Substitutions in a nanobody against a Lactobacillus delbrueckii DUF3459 protein

The target was the DUF3459 domain-containing protein from Lactobacillus delbrueckii.

Target sequence: KSTRCYGKCSIYSCNWRIYYFYKKLIALRHQERILTDGSFELLDTADAVMAYHRENAEDKWLVVCNLTGEEQEVFLPDKVKEVLLANGPVPEDLSAAVLPAYVAFLCRVKK

Starting nanobody, numbered sequentially along the chain: DVQLQESGGGSVQAGGSLTLSCTASGLTSPPLMMGWYRQAPGKERELIATIGRRGKIYYKDSVQGRFIITRDNTGDNTKSTVTLQMNRLKPEDTAVYYCNTIIDYSYRRTWGQGTRVTVSS

Structure prediction before any mutation:
């Protein structure tokens, strides 16, 4: 009989996906001026989802994070140009999309 | 393969009502998202309403309060039907309406053939 060493995500294990994503995002802030000096806009999303833009003259970047252990619908006007950092699948069209639990990503979007 | 069958369009005078229906068949589980887009002549296709499998609903501002989206699955999860009740129709609602589904996290979209709605003044 195989004894599976916790083959299932626990609440603490699932939260590490978010932690690891933000750890990498913070490291990128040291390298990318858009993440320190670009304009900031927090997007109006449900409490379960955090989303914001960073924008300068050349680029517009989007961060999206599903903070919960449940899938979450998102309705954002953005079209993804390039995924820069992600811990799961990223929809190309965010106008009517569903994010898996604890998925987070950083992407370039159309200005 | 998933197939979409749309029904319910037509012509109506301003202030009238129509109901659009779209059934997705060939499913193994409820789609992540179902909804309706529309496209008027010379304009881009626009999202008007969606409903997720957990029941969360979005409406475009111009239809909120007038349109009602609902969704039902068969008990064996092989079919899902999305319905758009359109009330107090205006000539500006004249368009081809497209059913749309997103089945899973591949985010691949399946589109219906389009249903014409004409609202005369």
């Amino acid at each position: 009989k195989s004894t599976r060493c916790y083959g299932k995500c626990s609440i603490y294990s699932c939260n590490w996906r978010i932690y690891y994503f933000y750890k990498k995002l913070i490291a990128l802030r040291h390298q990318e001026r858009i993440l320190t000096d670009g304009s900031f806009e927090l997007l109006d999303t449900a409490d379960a989802v955090m989303a914001y833009h960073r924008e300068n003259a050349e680029d517009k970047w989007l961060v999206v994070c599903n903070l919960t252990g449940e899938e979450q619908e998102v309705f954002l006007p953005d079209k993804v140009k390039e995924v820069l950092l992600a811990n799961g699948p990223v929809p190309e069209d965010l106008s009517a999309a569903v994010l898996p639990a604890y998925v987070a990503f950083l992407c370039r979007v159309k200005k | 393969d998933v197939q979409l069958q749309e029904s319910g369009g037509g012509s109506v005078q301003a202030g009238g009502s129509l109901t659009l229906s779209c059934t997705a068949s060939g499913l193994t589980s409820p789609p992540l998202m179902m909804g309706w887009y529309r496209q008027a002549p010379g304009k881009e296709r626009e999202l008007i309403a969606t409903i997720g499998r957990r029941g969360k609903i979005y409406y475009k501002d111009s239809v909120q309060g007038r349109f009602i989206i609902t969704r039902d699955n068969t008990g064996d999860n092989t079919k899902s039907t999305v319905t758009l009740q359109m009330n107090r129709l205006k000539p500006e609602d004249t368009a081809v309406y497209y059913c749309n589904t997103i089945i899973d996290y591949s985010y691949r979209r399946t589109w219906g053939q389009g249903t014409r709605v004409t609202v005369s003044s």

All structures, and all judgments of whether a change strengthened, weakened or preserved binding, were computed rather than measured.

Step 1 made L32K+G52Y in the starting binder, the first parent. With these in place, predicted binding was far worse. Binder L32 had rested against target V98, and binder G52 had grazed target E73. The variant could not be placed reliably, so its contacts were unknown. A charge beside valine, or a large ring in place of glycine, may have fitted poorly.

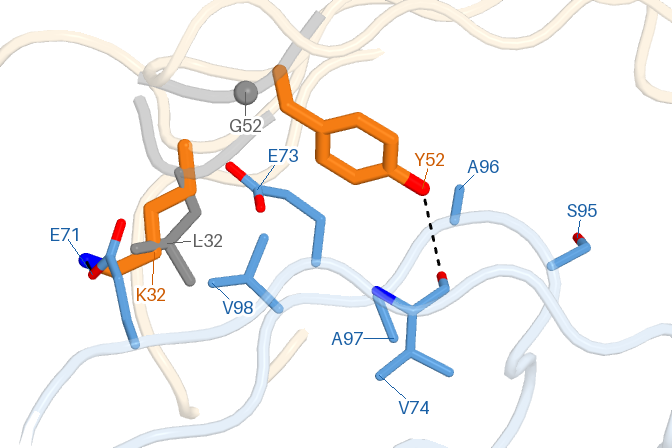
G52Y+L32K near target E71, E73 and S95 to V98, with old side chains gray, new ones orange and target residues blue. The close-ups each come from a single predicted structure, whose polar contacts are dashed; the discussion ignores those that don't recur across predictions.

In step 2, the G52T+Y105H variant was predicted to bind less avidly than the parent. Binder Y105, in the CDR3 loop, had hydrogen-bonded to target E71 and covered target V98, L99 and P100. No dependable pose emerged. The smaller, more polar histidine may have suited that nonpolar patch less well, although the threonine could also have contributed.

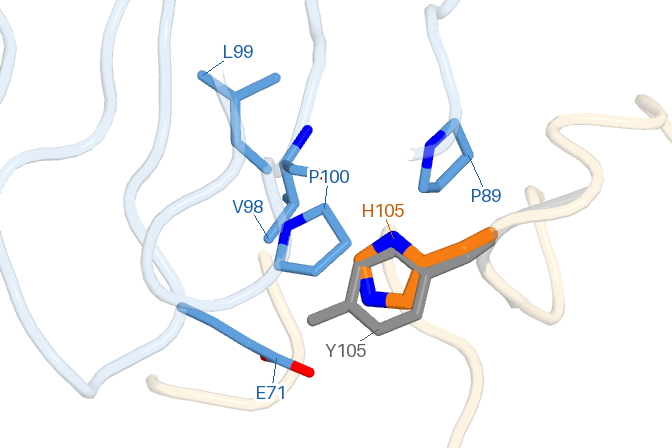
Y105H beside target E71, P89, V98, L99 and P100.

Step 3 was L32I+R54T, and predicted affinity stayed about the same. Binder I32 still met target V98. Binder T54 touched target E71 but lacked the arginine's hydrogen bond to that residue's backbone and its salt bridge to target E70. Those bonds were apparently dispensable, or were offset by a new hydrogen bond from binder K56 to target Q72. The parent was kept.

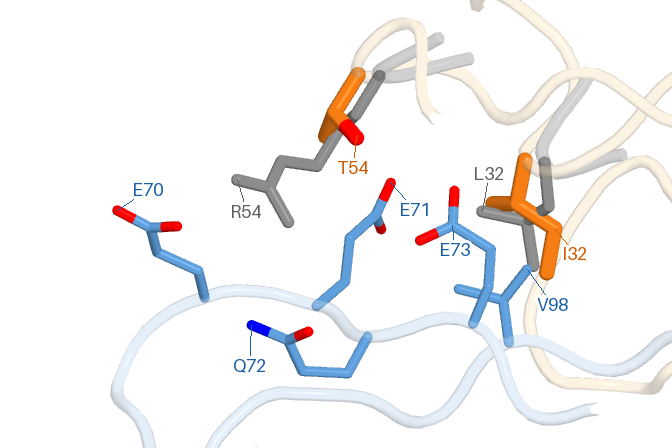
R54T+L32I with target E70 to E73 and V98.

With G52R+R54L in place at step 4, the binder was expected to bind far worse. This put a long, charged side chain near target E73 and removed the arginine paired with target E70. No convincing complex formed in the model. Moving the positive charge along the CDR2 loop seemed a poor exchange, despite the acidic surface opposite.

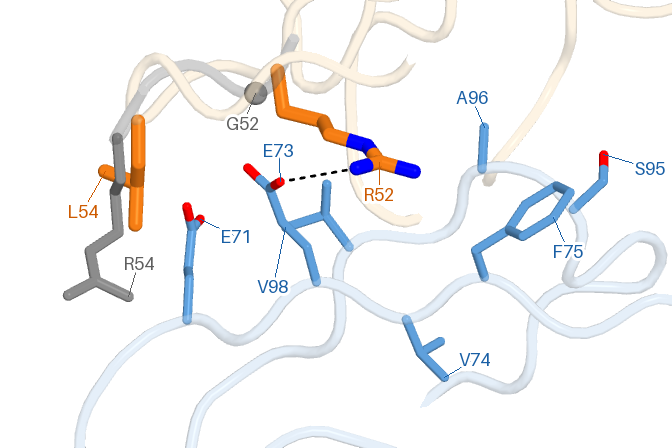
G52R+R54L among target E71, E73, F75, A96 and V98.

The M33W+R54K variant of step 5 was computed to bind less tightly than the parent. Binder M33, in CDR1, had lain among target E73, F75, A96 and V98, where a rigid tryptophan may have been too bulky. Lysine preserved the charge at binder position 54, but with the pose uncertain, neither substitution could be cleared.

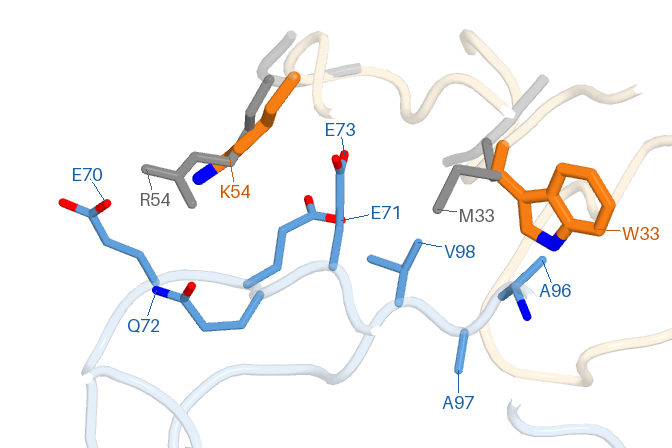
M33W+R54K with target E70 to E73 and A96 to V98.

For R53K+Y105G, step 6, predicted affinity fell sharply. Binder R53 had formed a salt bridge with target E71, which lysine could in principle retain. Glycine, however, removed the whole ring that had covered target V98 to P100. That seemed the likelier cause, though there was no trustworthy pose to confirm it.

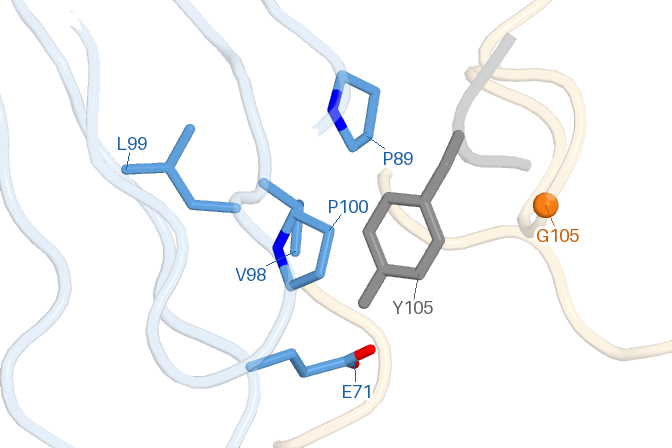
Y105G laid onto the parent's pose, near target E71, P89 and V98 to P100.

Step 7 introduced Y105F+Y107A, and the binder was modelled as binding about equally well. Binder F105 lost the hydrogen bond to target E71 but touched target E71, P89 and V98 to P100. Binder A107 kept only target P91, giving up the tyrosine's contacts with P89, V90 and V98, including a bond to the V98 backbone.

Other contacts may have compensated. Binder Y37 hydrogen-bonded to target S95, binder I102 met target A96, and the backbones of binder S106 and target E92 bonded, while binder L47 and R54 lost their packing against target A96 and E70, respectively. Neither substitution was carried forward.

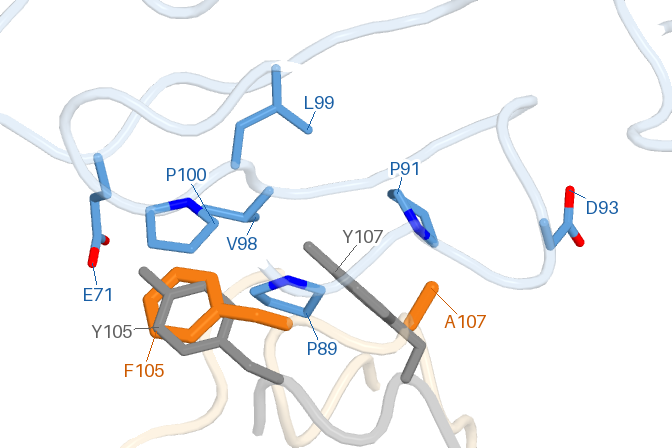
Y105F+Y107A with target E71, P89, P91, D93 and V98 to P100.

In step 8, the K56I+Y58V variant was predicted to bind much less avidly than the parent. Binder K56 had leaned on target E73, and binder Y58 on target F75. The variant found no settled position. Losing a positive charge beside glutamate, an aromatic partner for phenylalanine, or both could have been responsible.

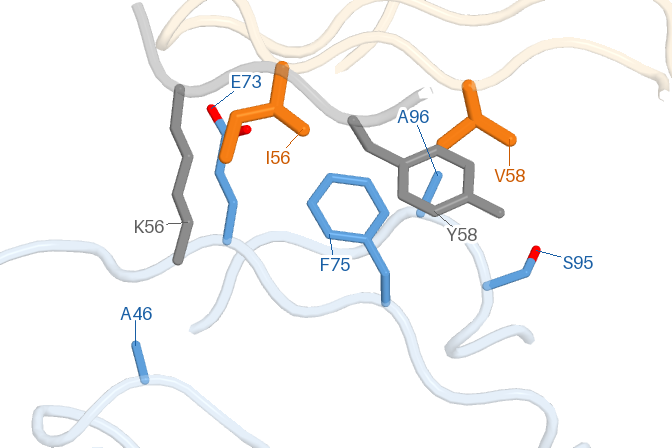
K56I+Y58V near target A46, E73, F75, S95 and A96.

Step 9 was L32D+Y58H, for which predicted affinity dropped steeply. The new contacts could not be established. Aspartate brought a negative charge to where binder L32 had met the nonpolar target V98, on an already acidic face, and histidine offered target F75 a smaller, more polar ring. Either could have been costly.

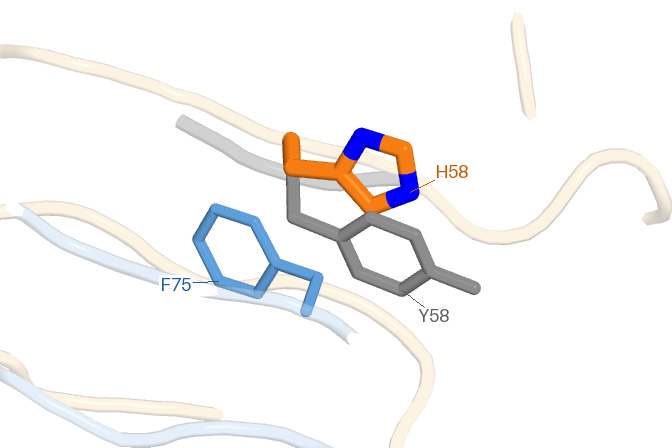
Y58H laid onto the parent's pose, beside target F75.

With Y107W+R109Y at step 10, computed binding was far worse, and the binder had no reliable placement. Binder R109 had made a salt bridge to target D93 and a hydrogen bond to the backbone of target A96. Tyrosine could not replace that charge, and tryptophan may have disturbed the fit of binder position 107 against target P89 to P91.

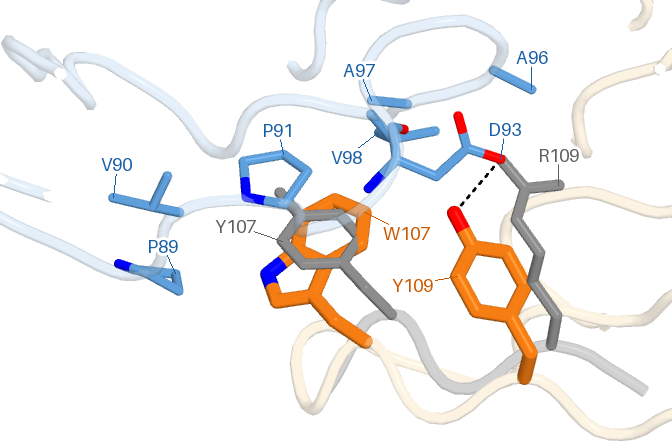
Y107W+R109Y with target P89 to P91, D93 and A96 to V98.

The Y105R+R109N variant of step 11 was expected to bind far more weakly than the parent. Its pose was unresolved, but the old contacts suggested two costs. A charged group replaced the ring over target V98 to P100, and a short, neutral side chain replaced the partner of target D93.

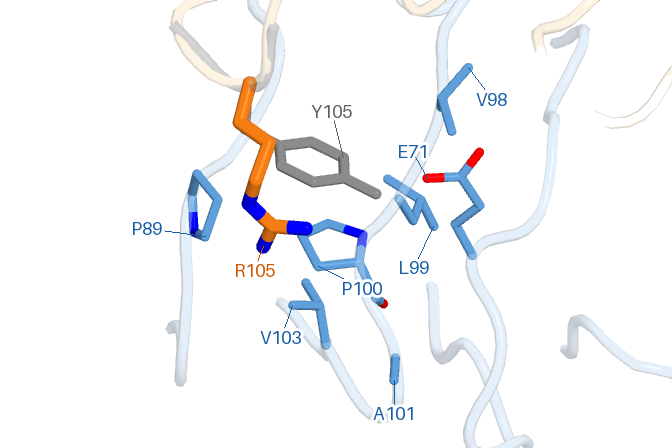
Y105R laid onto the parent's pose, near target E71, P89 and V98 to A101.

At step 12, M33L+K56L, predicted affinity went down markedly. Branched leucine replaced the flexible methionine that had reached target E73, F75, A96 and V98, and a second leucine removed the positive charge beside target E73. Without a credible model of the complex, the contacts could not show which mattered more.

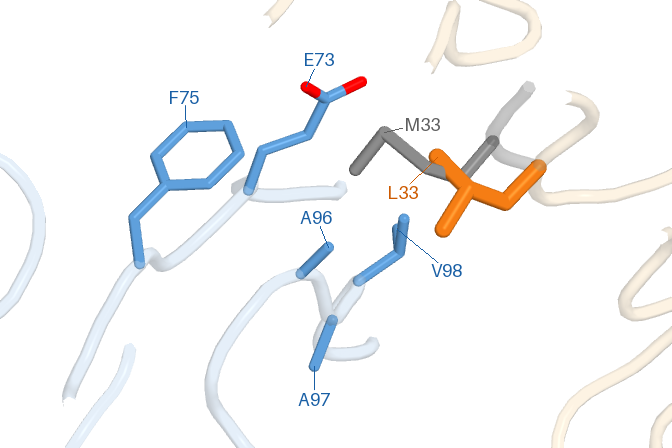
M33L among target E73, F75 and A96 to V98.

Step 13 put Y107I+R109Y in place, and the binder was predicted to bind far worse, with no clear pose. Isoleucine had no side-chain group to bond with the backbone of target V98, and the salt bridge to target D93 was again removed. Since alanine had been tolerated at binder position 107 in step 7, suspicion fell more on R109Y, though it was never tested alone.

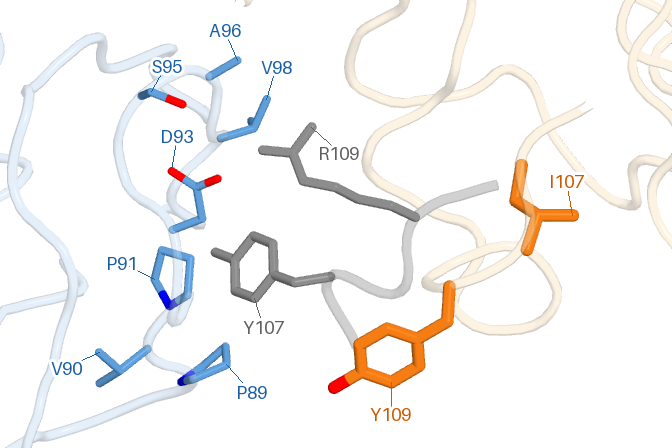
Y107I+R109Y laid onto the parent's pose, near target P89 to P91, D93, A96 and V98.

In step 14, the I102L+Y105A variant was computed to bind much less avidly than the parent and could not be positioned with confidence. Binder I102 had only brushed target A96, whereas binder Y105 had spread across target V98 to P100. Losing that ring was the more plausible explanation.

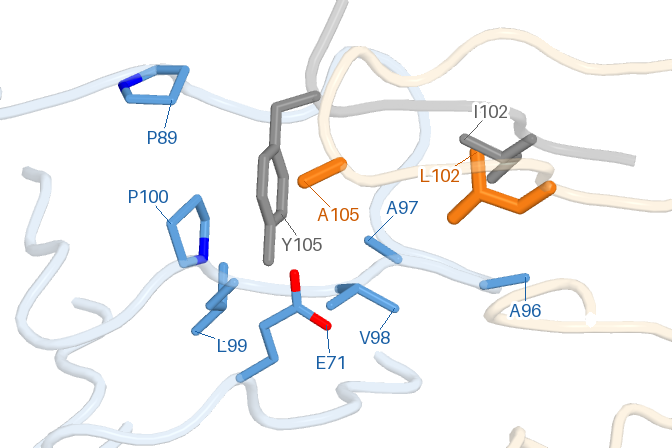
Y105A+I102L with target E71, P89 and A96 to P100.

Step 15 was M33L+Y105F, and predicted affinity went up. Binder L33 kept target A96 and V98 while letting go of E73 and F75. Binder F105 still covered target V98 to P100, without the hydrogen bond to E71. These reduced contacts did not explain the gain, and each substitution had appeared earlier in a pair that brought no improvement. Both were carried forward in the new parent.

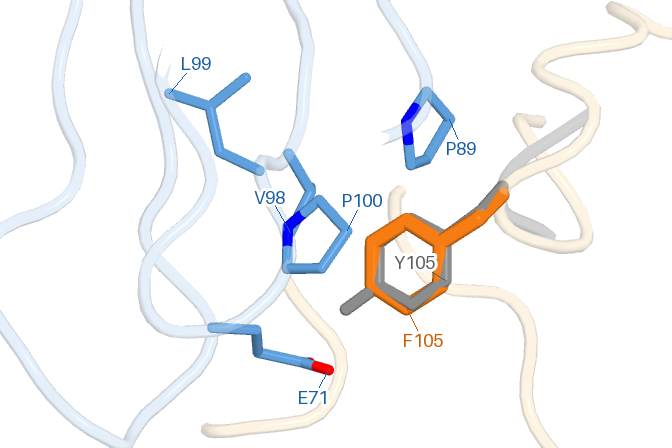
Y105F beside target E71, P89 and V98 to P100.

With G52L+K56G added at step 16, the binder was predicted to bind far better. Where glycine had scarcely reached the target, binder L52 now lay against target E73, F75, A96, A97 and V98. Binder G56 and R54 each made a backbone hydrogen bond with target E73, binder T50 met target A96, and binder Y58 met target S95. Meanwhile binder L33 left target A96 and V98, and binder R54 lost its salt bridge to target E70.

Leucine appeared to fill a largely nonpolar hollow, while glycine at binder position 56 may have let the loop settle closer. Their separate contributions were unknown. This variant became the parent.

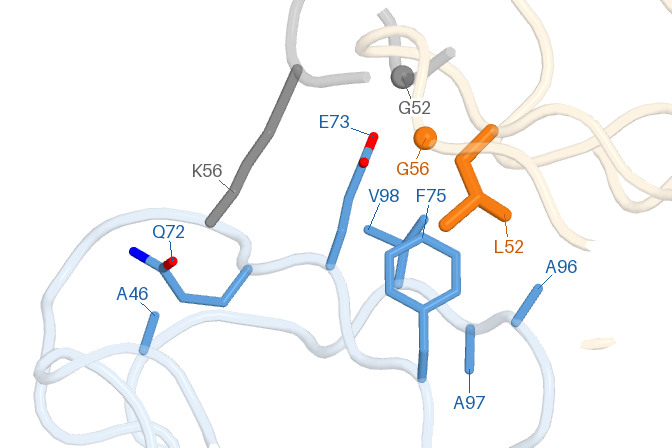
G52L+K56G with target Q72, E73, F75 and A96 to V98.

The L32I+F105A variant of step 17 was expected to bind far less avidly than this parent, and its pose was uncertain. Isoleucine at binder position 32 had kept its contact with target V98 in step 3. The loss therefore more likely came from removing the ring over target V98 to P100, in line with steps 6 and 14.

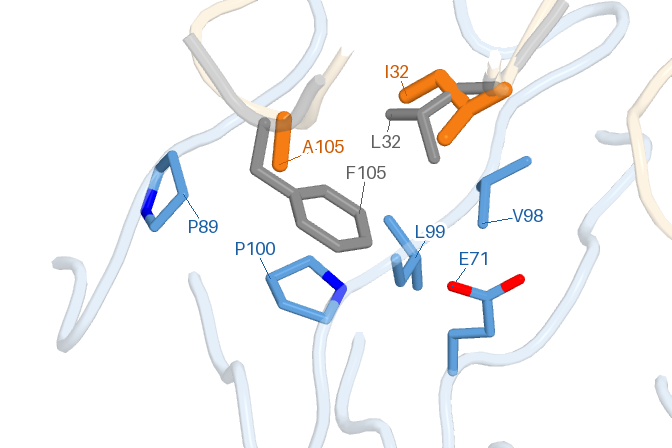
F105A+L32I laid onto the parent's pose, near target E71, P89 and V98 to P100.

For L32V+L52M, step 18, predicted affinity fell a long way. The binder shifted on the target, and its shorter V32 only skimmed target V98. Binder M52 retained target V98 but none of leucine's other partners, and binder Y58 lost target S95. Side-chain shape seemed to matter, since both substitutions preserved nonpolar character. Neither was kept.

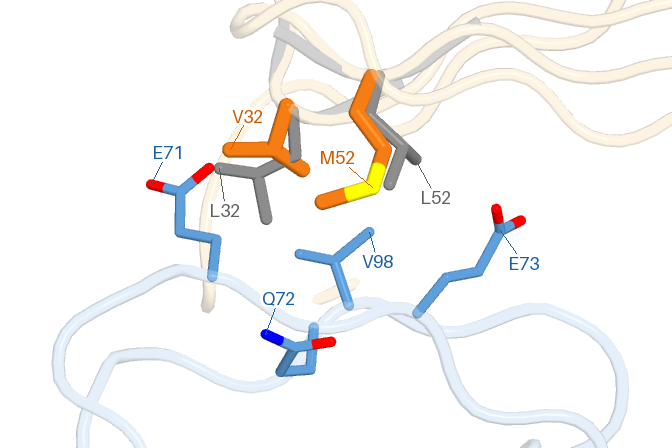
L52M+L32V, with the parent laid onto the new pose, near target E71 to E73 and V98.

The best design overall came from step 16. It carried M33L+G52L+K56G+Y105F, had a confidently modelled interface, and was predicted to bind far better than the starting nanobody.

Final sequence: DVQLQESGGGSVQAGGSLTLSCTASGLTSPPLLMGWYRQAPGKERELIATILRRGGIYYKDSVQGRFIITRDNTGDNTKSTVTLQMNRLKPEDTAVYYCNTIIDFSYRRTWGQGTRVTVSS

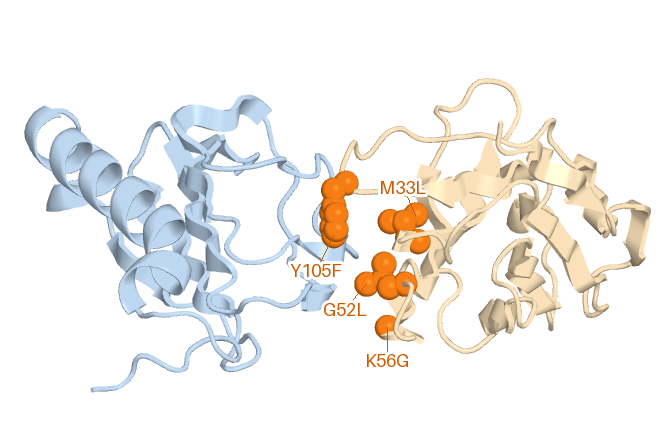
The whole final complex, with the target pale blue, the binder pale orange and the side chains that differ from the start as orange spheres.

The predictions favored a binder that covered the nonpolar surface around target V98 and made polar bonds along its acidic edge. At binder position 52, they favored leucine reaching target F75 and A96 to V98, together with glycine at 56 and backbone hydrogen bonds from binder 54 and 56 to target E73. Binder position 105 did best with phenylalanine or tyrosine over target V98 to P100, and the hydroxyl appeared unnecessary. Binder position 32 accepted leucine or isoleucine against target V98.

Around this core, binder R53 paired with target E71, binder T50 met target A96, and binder Y58 lay against target S95 and A96. Binder Y107 covered target P89 to P91 and bonded to the V98 backbone, although alanine was tolerated there alongside Y105F. The salt bridge to target E70 appeared expendable.

The predictions disfavored variants with glycine, alanine, histidine or arginine at binder position 105, a charge or valine at 32, tryptophan at 33, leucine or isoleucine at 56, or valine or histidine at 58. Variants with tyrosine, threonine, arginine or methionine at binder position 52 also fared poorly, as did those replacing binder R109, even though that residue was not among the final contacts. Every substitution was tested as part of a pair, so these single-position preferences remained inferences.